# Redesigning a nanobody against a helix-turn-helix domain protein

Our target is a helix-turn-helix domain protein from Caldicellulosiruptor.

Here is its sequence, which may be one domain of the protein: MNILEKLRRERNLSISKVSIKTGLNYNILWQVEKGYRKAYPRMMKALSEFYGVAVNEIFEDDGTPKVVNR

And here is our starting nanobody, numbered sequentially rather than by an antibody scheme: QVQLVESGGGLVQAGDSLRLSCAASGRTLGTYAMGWFRQALGKEREFVAVITGVTGKTYYTDSVKGRFTISRDNAKNTVYLQMNSLKPEDTAVYYCARALYFDPDNYDSESNYQYWGQGTQVTVSS

The two are predicted to dock like this:
Amino acid sequence: MNILEKLRRERNLSISKVSIKTGLNYNILWQVEKGYRKAYPRMMKALSEFYGVAVNEIFEDDGTPKVVNR
Amino acid sequence: QVQLVESGGGLVQAGDSLRLSCAASGRTLGTYAMGWFRQALGKEREFVAVITGVTGKTYYTDSVKGRFTISRDNAKNTVYLQMNSLKPEDTAVYYCARALYFDPDNYDSESNYQYWGQGTQVTVSS
């Protein structure tokens, strides 16, 4: 599980709801959350503002979401 | 659990300034959007201001624009509302509120905020 999925699930949000509220493309959000794609800078900023968590707490420098351990 | 405690309310004269503080309990756990609402006697609680977490963008209800300034000090885990040029119409209990995420379409609705303080009374005499 990565931190994007954790932040979303903690808030009882669907990926669709995040897409609507941030204006980010649903398919790209899904791909980034599943680890198939790196986030681009504007997406990182939008998700950081949406969740209220600094970019560097969500993403590695290359746009890869950070993995959370249990 | 987050606990929000407002302070800085009081009785002032019209034209005076007052600064409200909202301290969040516990450690800083990010920079969530924080808002101020107010409720005058016999009225519904209304939106006053919000500051976004990361970018620090601010939004205000029309009646306070140019007079009130919301700000934050993340080191102190505190949000402020600087209220200048106070009017009797500003008399209310002021509540601090915290949202789990910033909703650009609903930031002025109580339903967007999950944590609330107990409120601080501001009374502005003419």

Nothing here is measured in a lab; every structure and every outcome is a computed prediction.

## Round 1: Y101D

We begin with Y101D, and the complex it forms with the target is likely looser than that of the starting nanobody, our first working design. The binder's Tyr101 sits in the CDR3 loop, where its ring rests against the target's Leu13 and Phe50. With aspartate there, the binder has no reliable predicted position on the target. A short, charged side chain is presumably a poor partner for those greasy residues, and we keep the tyrosine.

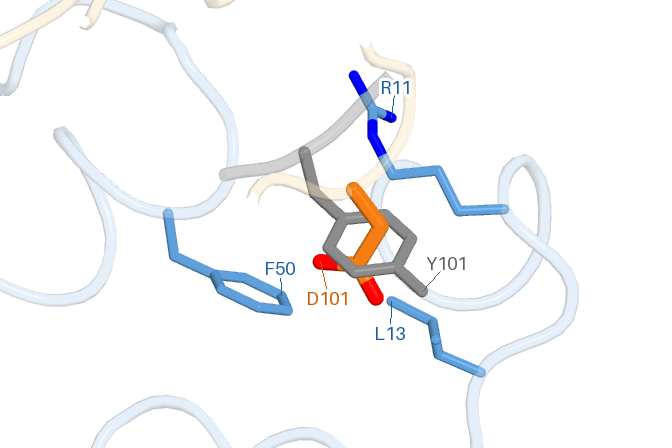
Y101D is laid onto the earlier pose, with the old side chain in gray, the new one in orange and the target's Arg11, Leu13 and Phe50 in blue. These views use one predicted model apiece and draw its polar contacts as dashes; the text follows the consensus of the predictions, so the two can differ.

## Round 2: T52D

Under T52D, the interface is predicted to become weaker. We are now in CDR2, where the binder's Thr52 lies against the target's Glu49 and hydrogen-bonds to it. The variant cannot be placed with confidence, so we reason from the old contact. Threonine can donate a hydrogen bond to a carboxylate, whereas aspartate brings a negative charge that probably repels it. Thr52 stays.

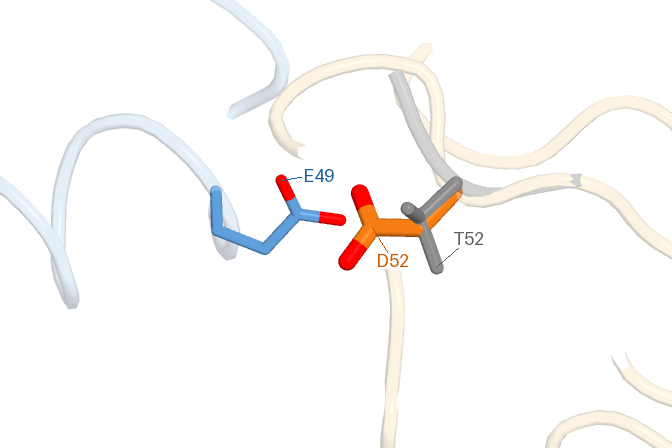
T52D is overlaid on the earlier pose beside the target's Glu49.

## Round 3: T31A

Next comes T31A, and relative to the working design, predicted binding is about unchanged. Thr31, in the binder's CDR1, shares a main-chain hydrogen bond with the target's Gly52, while alanine only grazes that residue. This suggests that neither the bond nor the threonine side chain contributes much in this pose. With nothing gained, we leave the replacement behind.

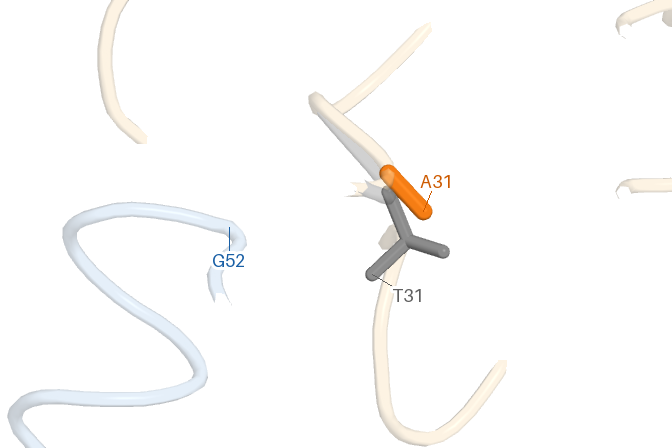
T31A appears with the target's Gly52.

## Round 4: Y101F

In terms of binding, the Y101F variant is predicted to be impaired. Phenylalanine keeps the ring that meets the target's Leu13 and Phe50 and gives up only the hydroxyl, yet no dependable pose emerges. We can infer that the hydroxyl matters, although the tyrosine's contacts do not tell us why. The working design stands.

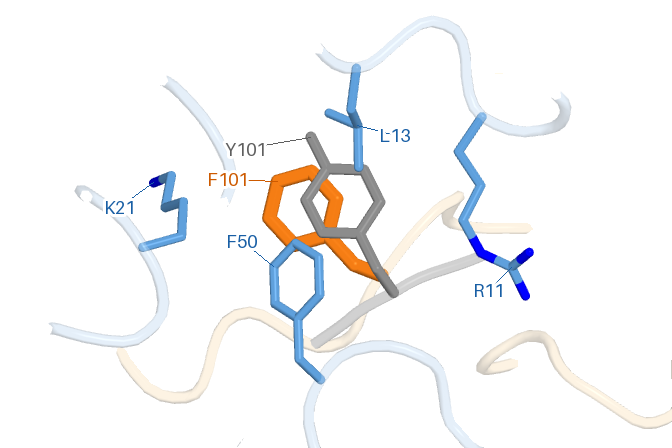
Y101F is shown among the target's Arg11, Leu13, Lys21 and Phe50.

## Round 5: T55A+Y101H

T55A+Y101H is expected to make binding weaker. The binder's Thr55, in CDR2, leans on the target's Glu49 and hydrogen-bonds to it through both backbone and side chain. Alanine removes that side-chain hydroxyl, while histidine offers the target's Leu13 and Phe50 a smaller, more polar ring than tyrosine. The new arrangement is uncertain, and we cannot divide the blame between replacements made together. Neither goes forward.

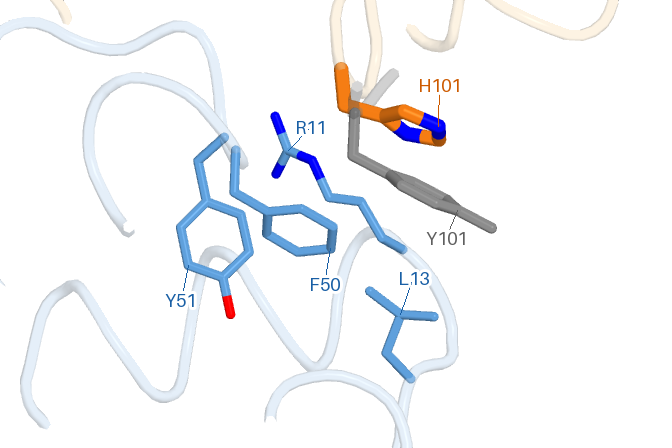
Y101H is drawn with the target's Arg11, Leu13, Phe50 and Tyr51.

## Round 6: Y101P

The Y101P variant's modelled grip on the target is looser than before. Proline has no broad face to lay against the target's Leu13 and Phe50, and it also restricts the backbone of CDR3. Either could be the trouble, but without a trustworthy pose we cannot say which. We set it aside.

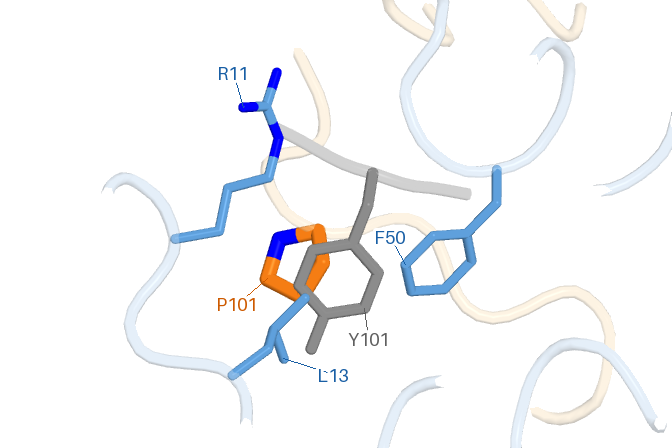
Y101P is superimposed on the earlier pose near the target's Arg11, Leu13 and Phe50.

## Round 7: F102V

With F102V, the complex is likely looser than with the working design. The binder's Phe102, also in CDR3, forms a main-chain hydrogen bond with the target's Phe50. You might think any side chain could support that, but the valine variant finds no convincing position. Perhaps the ring helps seat the loop, or valine's branching close to the backbone disturbs it. We keep Phe102.

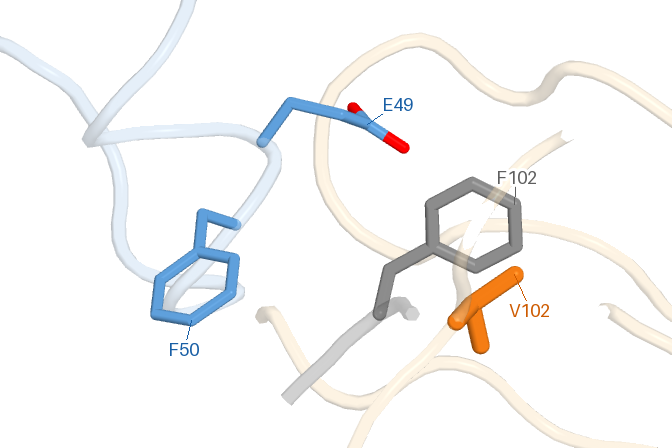
F102V is laid onto the earlier pose with the target's Glu49 and Phe50.

## Round 8: Y101I

Under Y101I, we expect a weaker interface. Isoleucine is hydrophobic, so in principle it suits the tyrosine's partners on the target, Leu13 and Phe50. Even so, the variant's placement is unresolved. Greasiness alone seems insufficient here, and the tyrosine's shape, reach and hydroxyl may all count. This replacement is dropped.

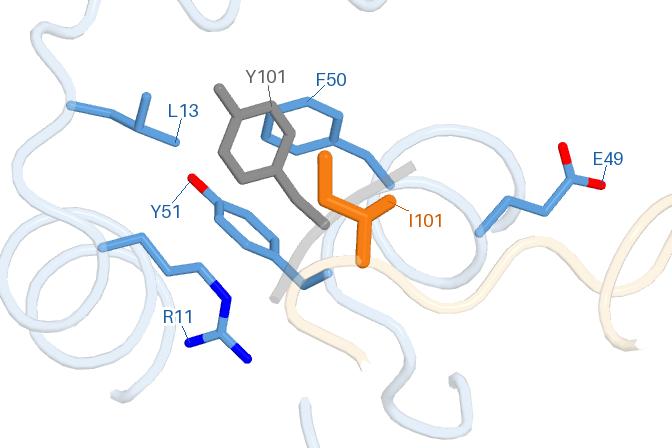
Y101I sits among the target's Arg11, Leu13, Glu49, Phe50 and Tyr51.

## Round 9: T55V+L100I

Now for T55V+L100I: against the working design, computed binding holds about level. At binder position 55, valine loses the side-chain hydrogen bond to the target's Glu49 but keeps the backbone bond and the packing. In CDR3, Ile100 preserves leucine's backbone hydrogen bond to the target's Arg11 and also settles against that residue. A small loss may offset a small gain, or both replacements may be neutral. The pair is tolerated, but we do not carry it forward.

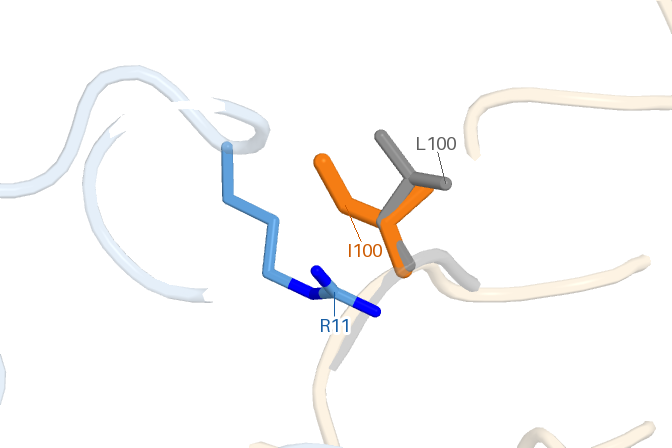
L100I is shown beside the target's Arg11.

## Round 10: L100P+F102P

As for binding, the L100P+F102P variant is impaired in the prediction. Both binder positions hydrogen-bond through their backbones, Leu100 to the target's Arg11 and Phe102 to its Phe50. Proline has no amide hydrogen to donate, and placing it on both sides of the binder's Tyr101 could also reshape the loop. That remains an inference, since the variant has no clear pose and neither proline is tested alone. We keep neither.

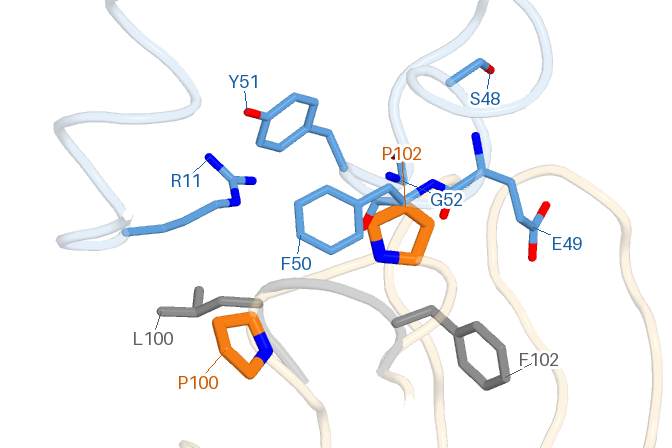
L100P+F102P is overlaid on the earlier pose, with the target's Arg11 and its stretch from Ser48 to Gly52.

## Round 11: Y101V

Y101V makes predicted binding weaker. Valine is shorter even than isoleucine, and it probably cannot cover the target's Leu13 and Phe50 as tyrosine does. It also lacks the hydroxyl. We have no reliable new contacts to inspect, and our working design is still the starting nanobody.

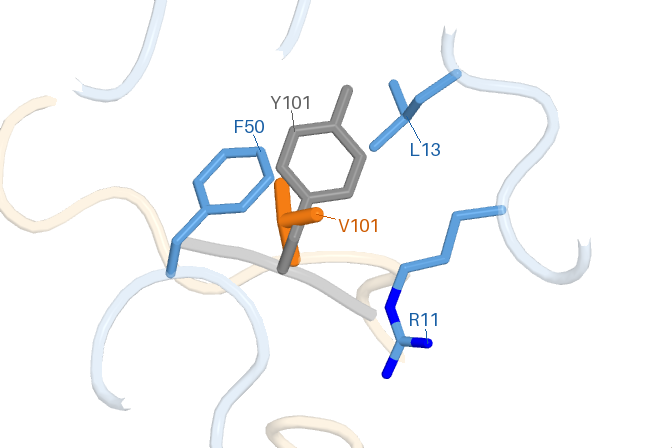
Y101V appears with the target's Arg11, Leu13 and Phe50.

## Round 12: T52N+T55I

The T52N+T55I variant's predicted grip on the target is tighter than before. Until now, both of these binder threonines have engaged the target's Glu49. Asn52 instead hydrogen-bonds to that residue's backbone, while Ile55 lies across the target's Gly52, Val53 and Ala54. That loop is largely nonpolar, which plausibly suits isoleucine, and a neutral amide can approach Glu49 without the repulsion we suspect for aspartate.

The whole pose shifts, too. The binder's Thr31 gives up its main-chain bond with the target's Gly52, and now hydrogen-bonds to Arg11 and rests against Val53. The binder's Val54 and Asp103 lose their packing against the target's Gly52 and Lys21, respectively. With so much moving, we cannot credit either replacement alone. Together they become part of the working design.

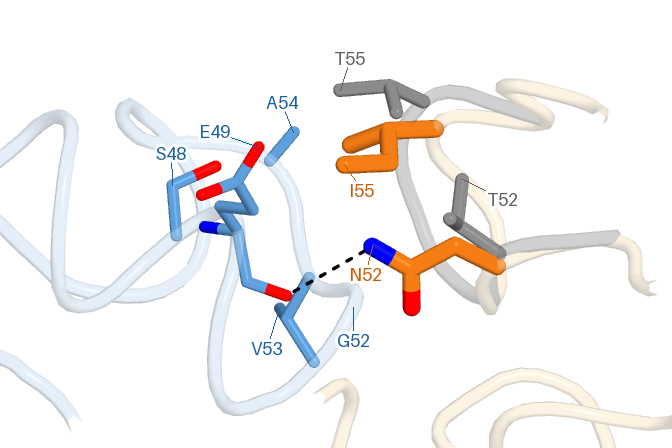
T52N+T55I is shown with the old binder laid onto the new pose, near the target's Ser48, Glu49, Gly52, Val53 and Ala54.

## Round 13: Y101N

The complex bearing Y101N is likely far looser than that of our new working design. In the shifted pose, the binder's Tyr101 lies against the target's Lys21 as well as Leu13 and Phe50. A small polar amide probably cannot replace a ring spread over that much surface, and the variant cannot be confidently positioned. Tyr101 remains.

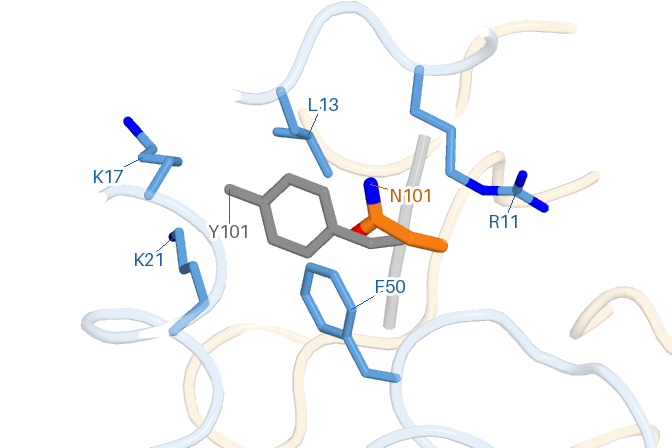
Y101N is drawn among the target's Arg11, Leu13, Lys17, Lys21 and Phe50.

## Round 14: Y32F+Y101S

Under Y32F+Y101S, the interface is predicted to become much weaker. The binder's Tyr32, in CDR1, rests against the target's Arg11, something phenylalanine might also manage. Serine, however, removes the whole ring that meets the target's Leu13, Lys21 and Phe50. Earlier rounds make serine the natural suspect, but the pose is uncertain and we never see Y32F alone. Both are discarded.

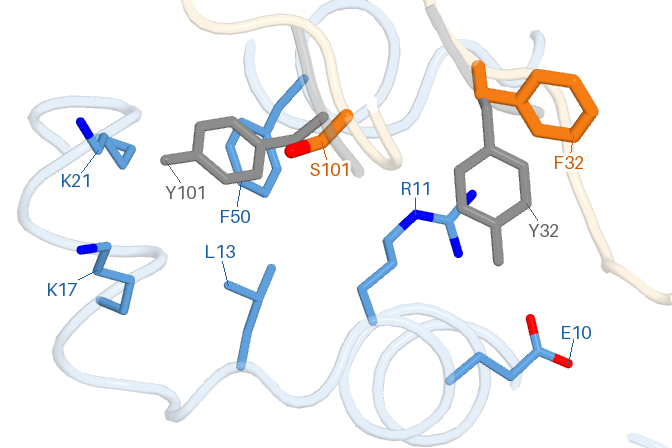
Y32F+Y101S appears with the target's Glu10, Arg11, Leu13, Lys17, Lys21 and Phe50.

## Round 15: V54T

We come to V54T, and relative to the working design, predicted binding improves greatly. The binder's Val54, in CDR2, already shares a main-chain hydrogen bond with the target's Gly52. Threonine keeps it and adds a bond from its own hydroxyl to the glycine's backbone. Valine and threonine are nearly the same shape, so the likely explanation is that the hydroxyl satisfies an accessible backbone group without needing extra room. V54T joins the working design.

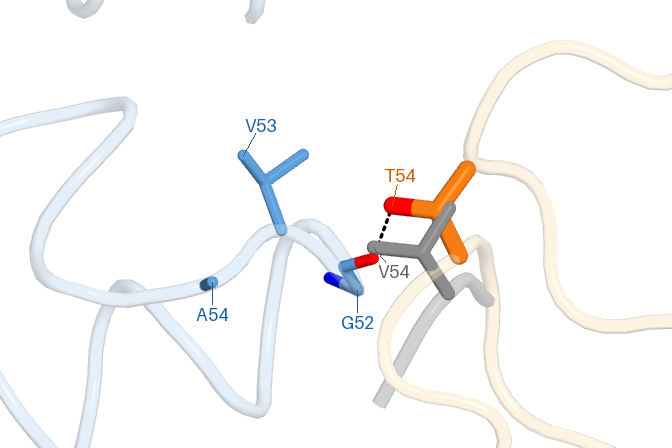
V54T is shown against the target's Gly52, Val53 and Ala54.

## Round 16: F102Y

Binding-wise, the F102Y variant is predicted to be severely impaired. The binder's Phe102 now lies against the target's Glu49 while keeping its main-chain bond with Phe50, and tyrosine makes the very same contacts. The contacts therefore do not explain why an added hydroxyl costs so much. We keep phenylalanine.

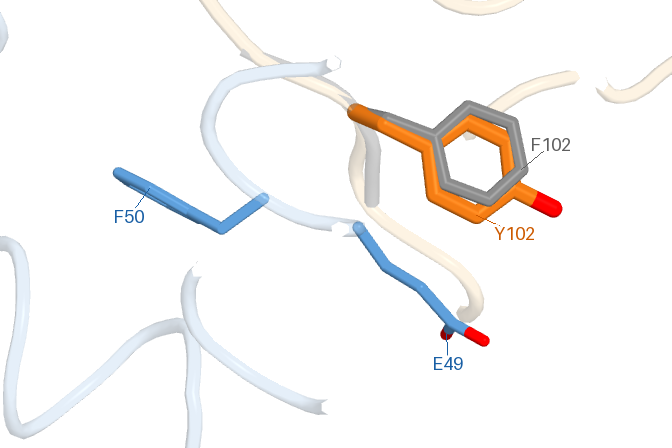
F102Y is drawn beside the target's Glu49 and Phe50.

## The final design: T52N+V54T+T55I

Our best design carries T52N+V54T+T55I, all in CDR2. It is predicted to bind far better than the starting nanobody, although confidence in its modelled interface is only moderate.

Here is its sequence: QVQLVESGGGLVQAGDSLRLSCAASGRTLGTYAMGWFRQALGKEREFVAVINGTIGKTYYTDSVKGRFTISRDNAKNTVYLQMNSLKPEDTAVYYCARALYFDPDNYDSESNYQYWGQGTQVTVSS

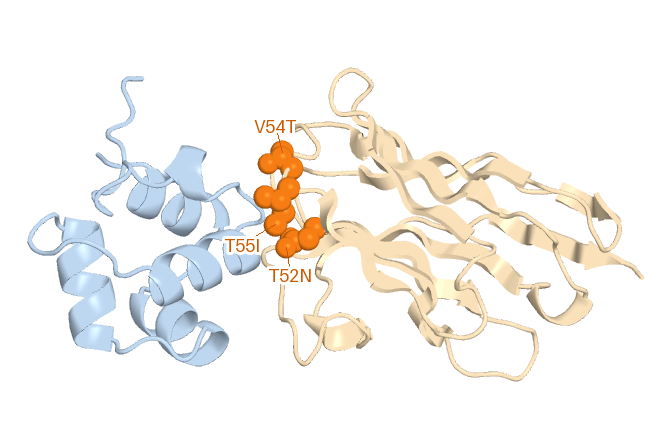
The whole final complex has the target in pale blue and the binder in pale orange, with side chains that differ from the start as orange spheres.

So what does this target want from a binder? In CDR3, the predictions favor tyrosine at position 101, against the target's Leu13, Lys21 and Phe50, and phenylalanine at 102, against its Glu49 and bonded to the backbone of its Phe50. Around them, the binder's Asp103 forms a salt bridge with the target's Lys21, and Pro104 meets the target's Glu49, though neither is tested. The binder's Thr31, Tyr32 and Leu100 gather around the target's Arg11, and positions 31 and 100 show some tolerance, at least in the starting pose.

In CDR2, the predictions favor neutral polar side chains that reach the target's backbone: asparagine at 52 for its Glu49 and threonine at 54 for its Gly52. Beside them goes a hydrophobic isoleucine at 55, covering the target's loop from Gly52 to Ala54. The evidence is cleanest for Thr54, since Asn52 and Ile55 are supported only as a pair.

Finally, the predictions argue against a negative charge at binder position 52, against prolines in the stretch from 100 to 102, and against trading either aromatic residue there for something smaller. Even exchanging tyrosine and phenylalanine lowers predicted binding: the hydroxyl is favored at 101 and disfavored at 102.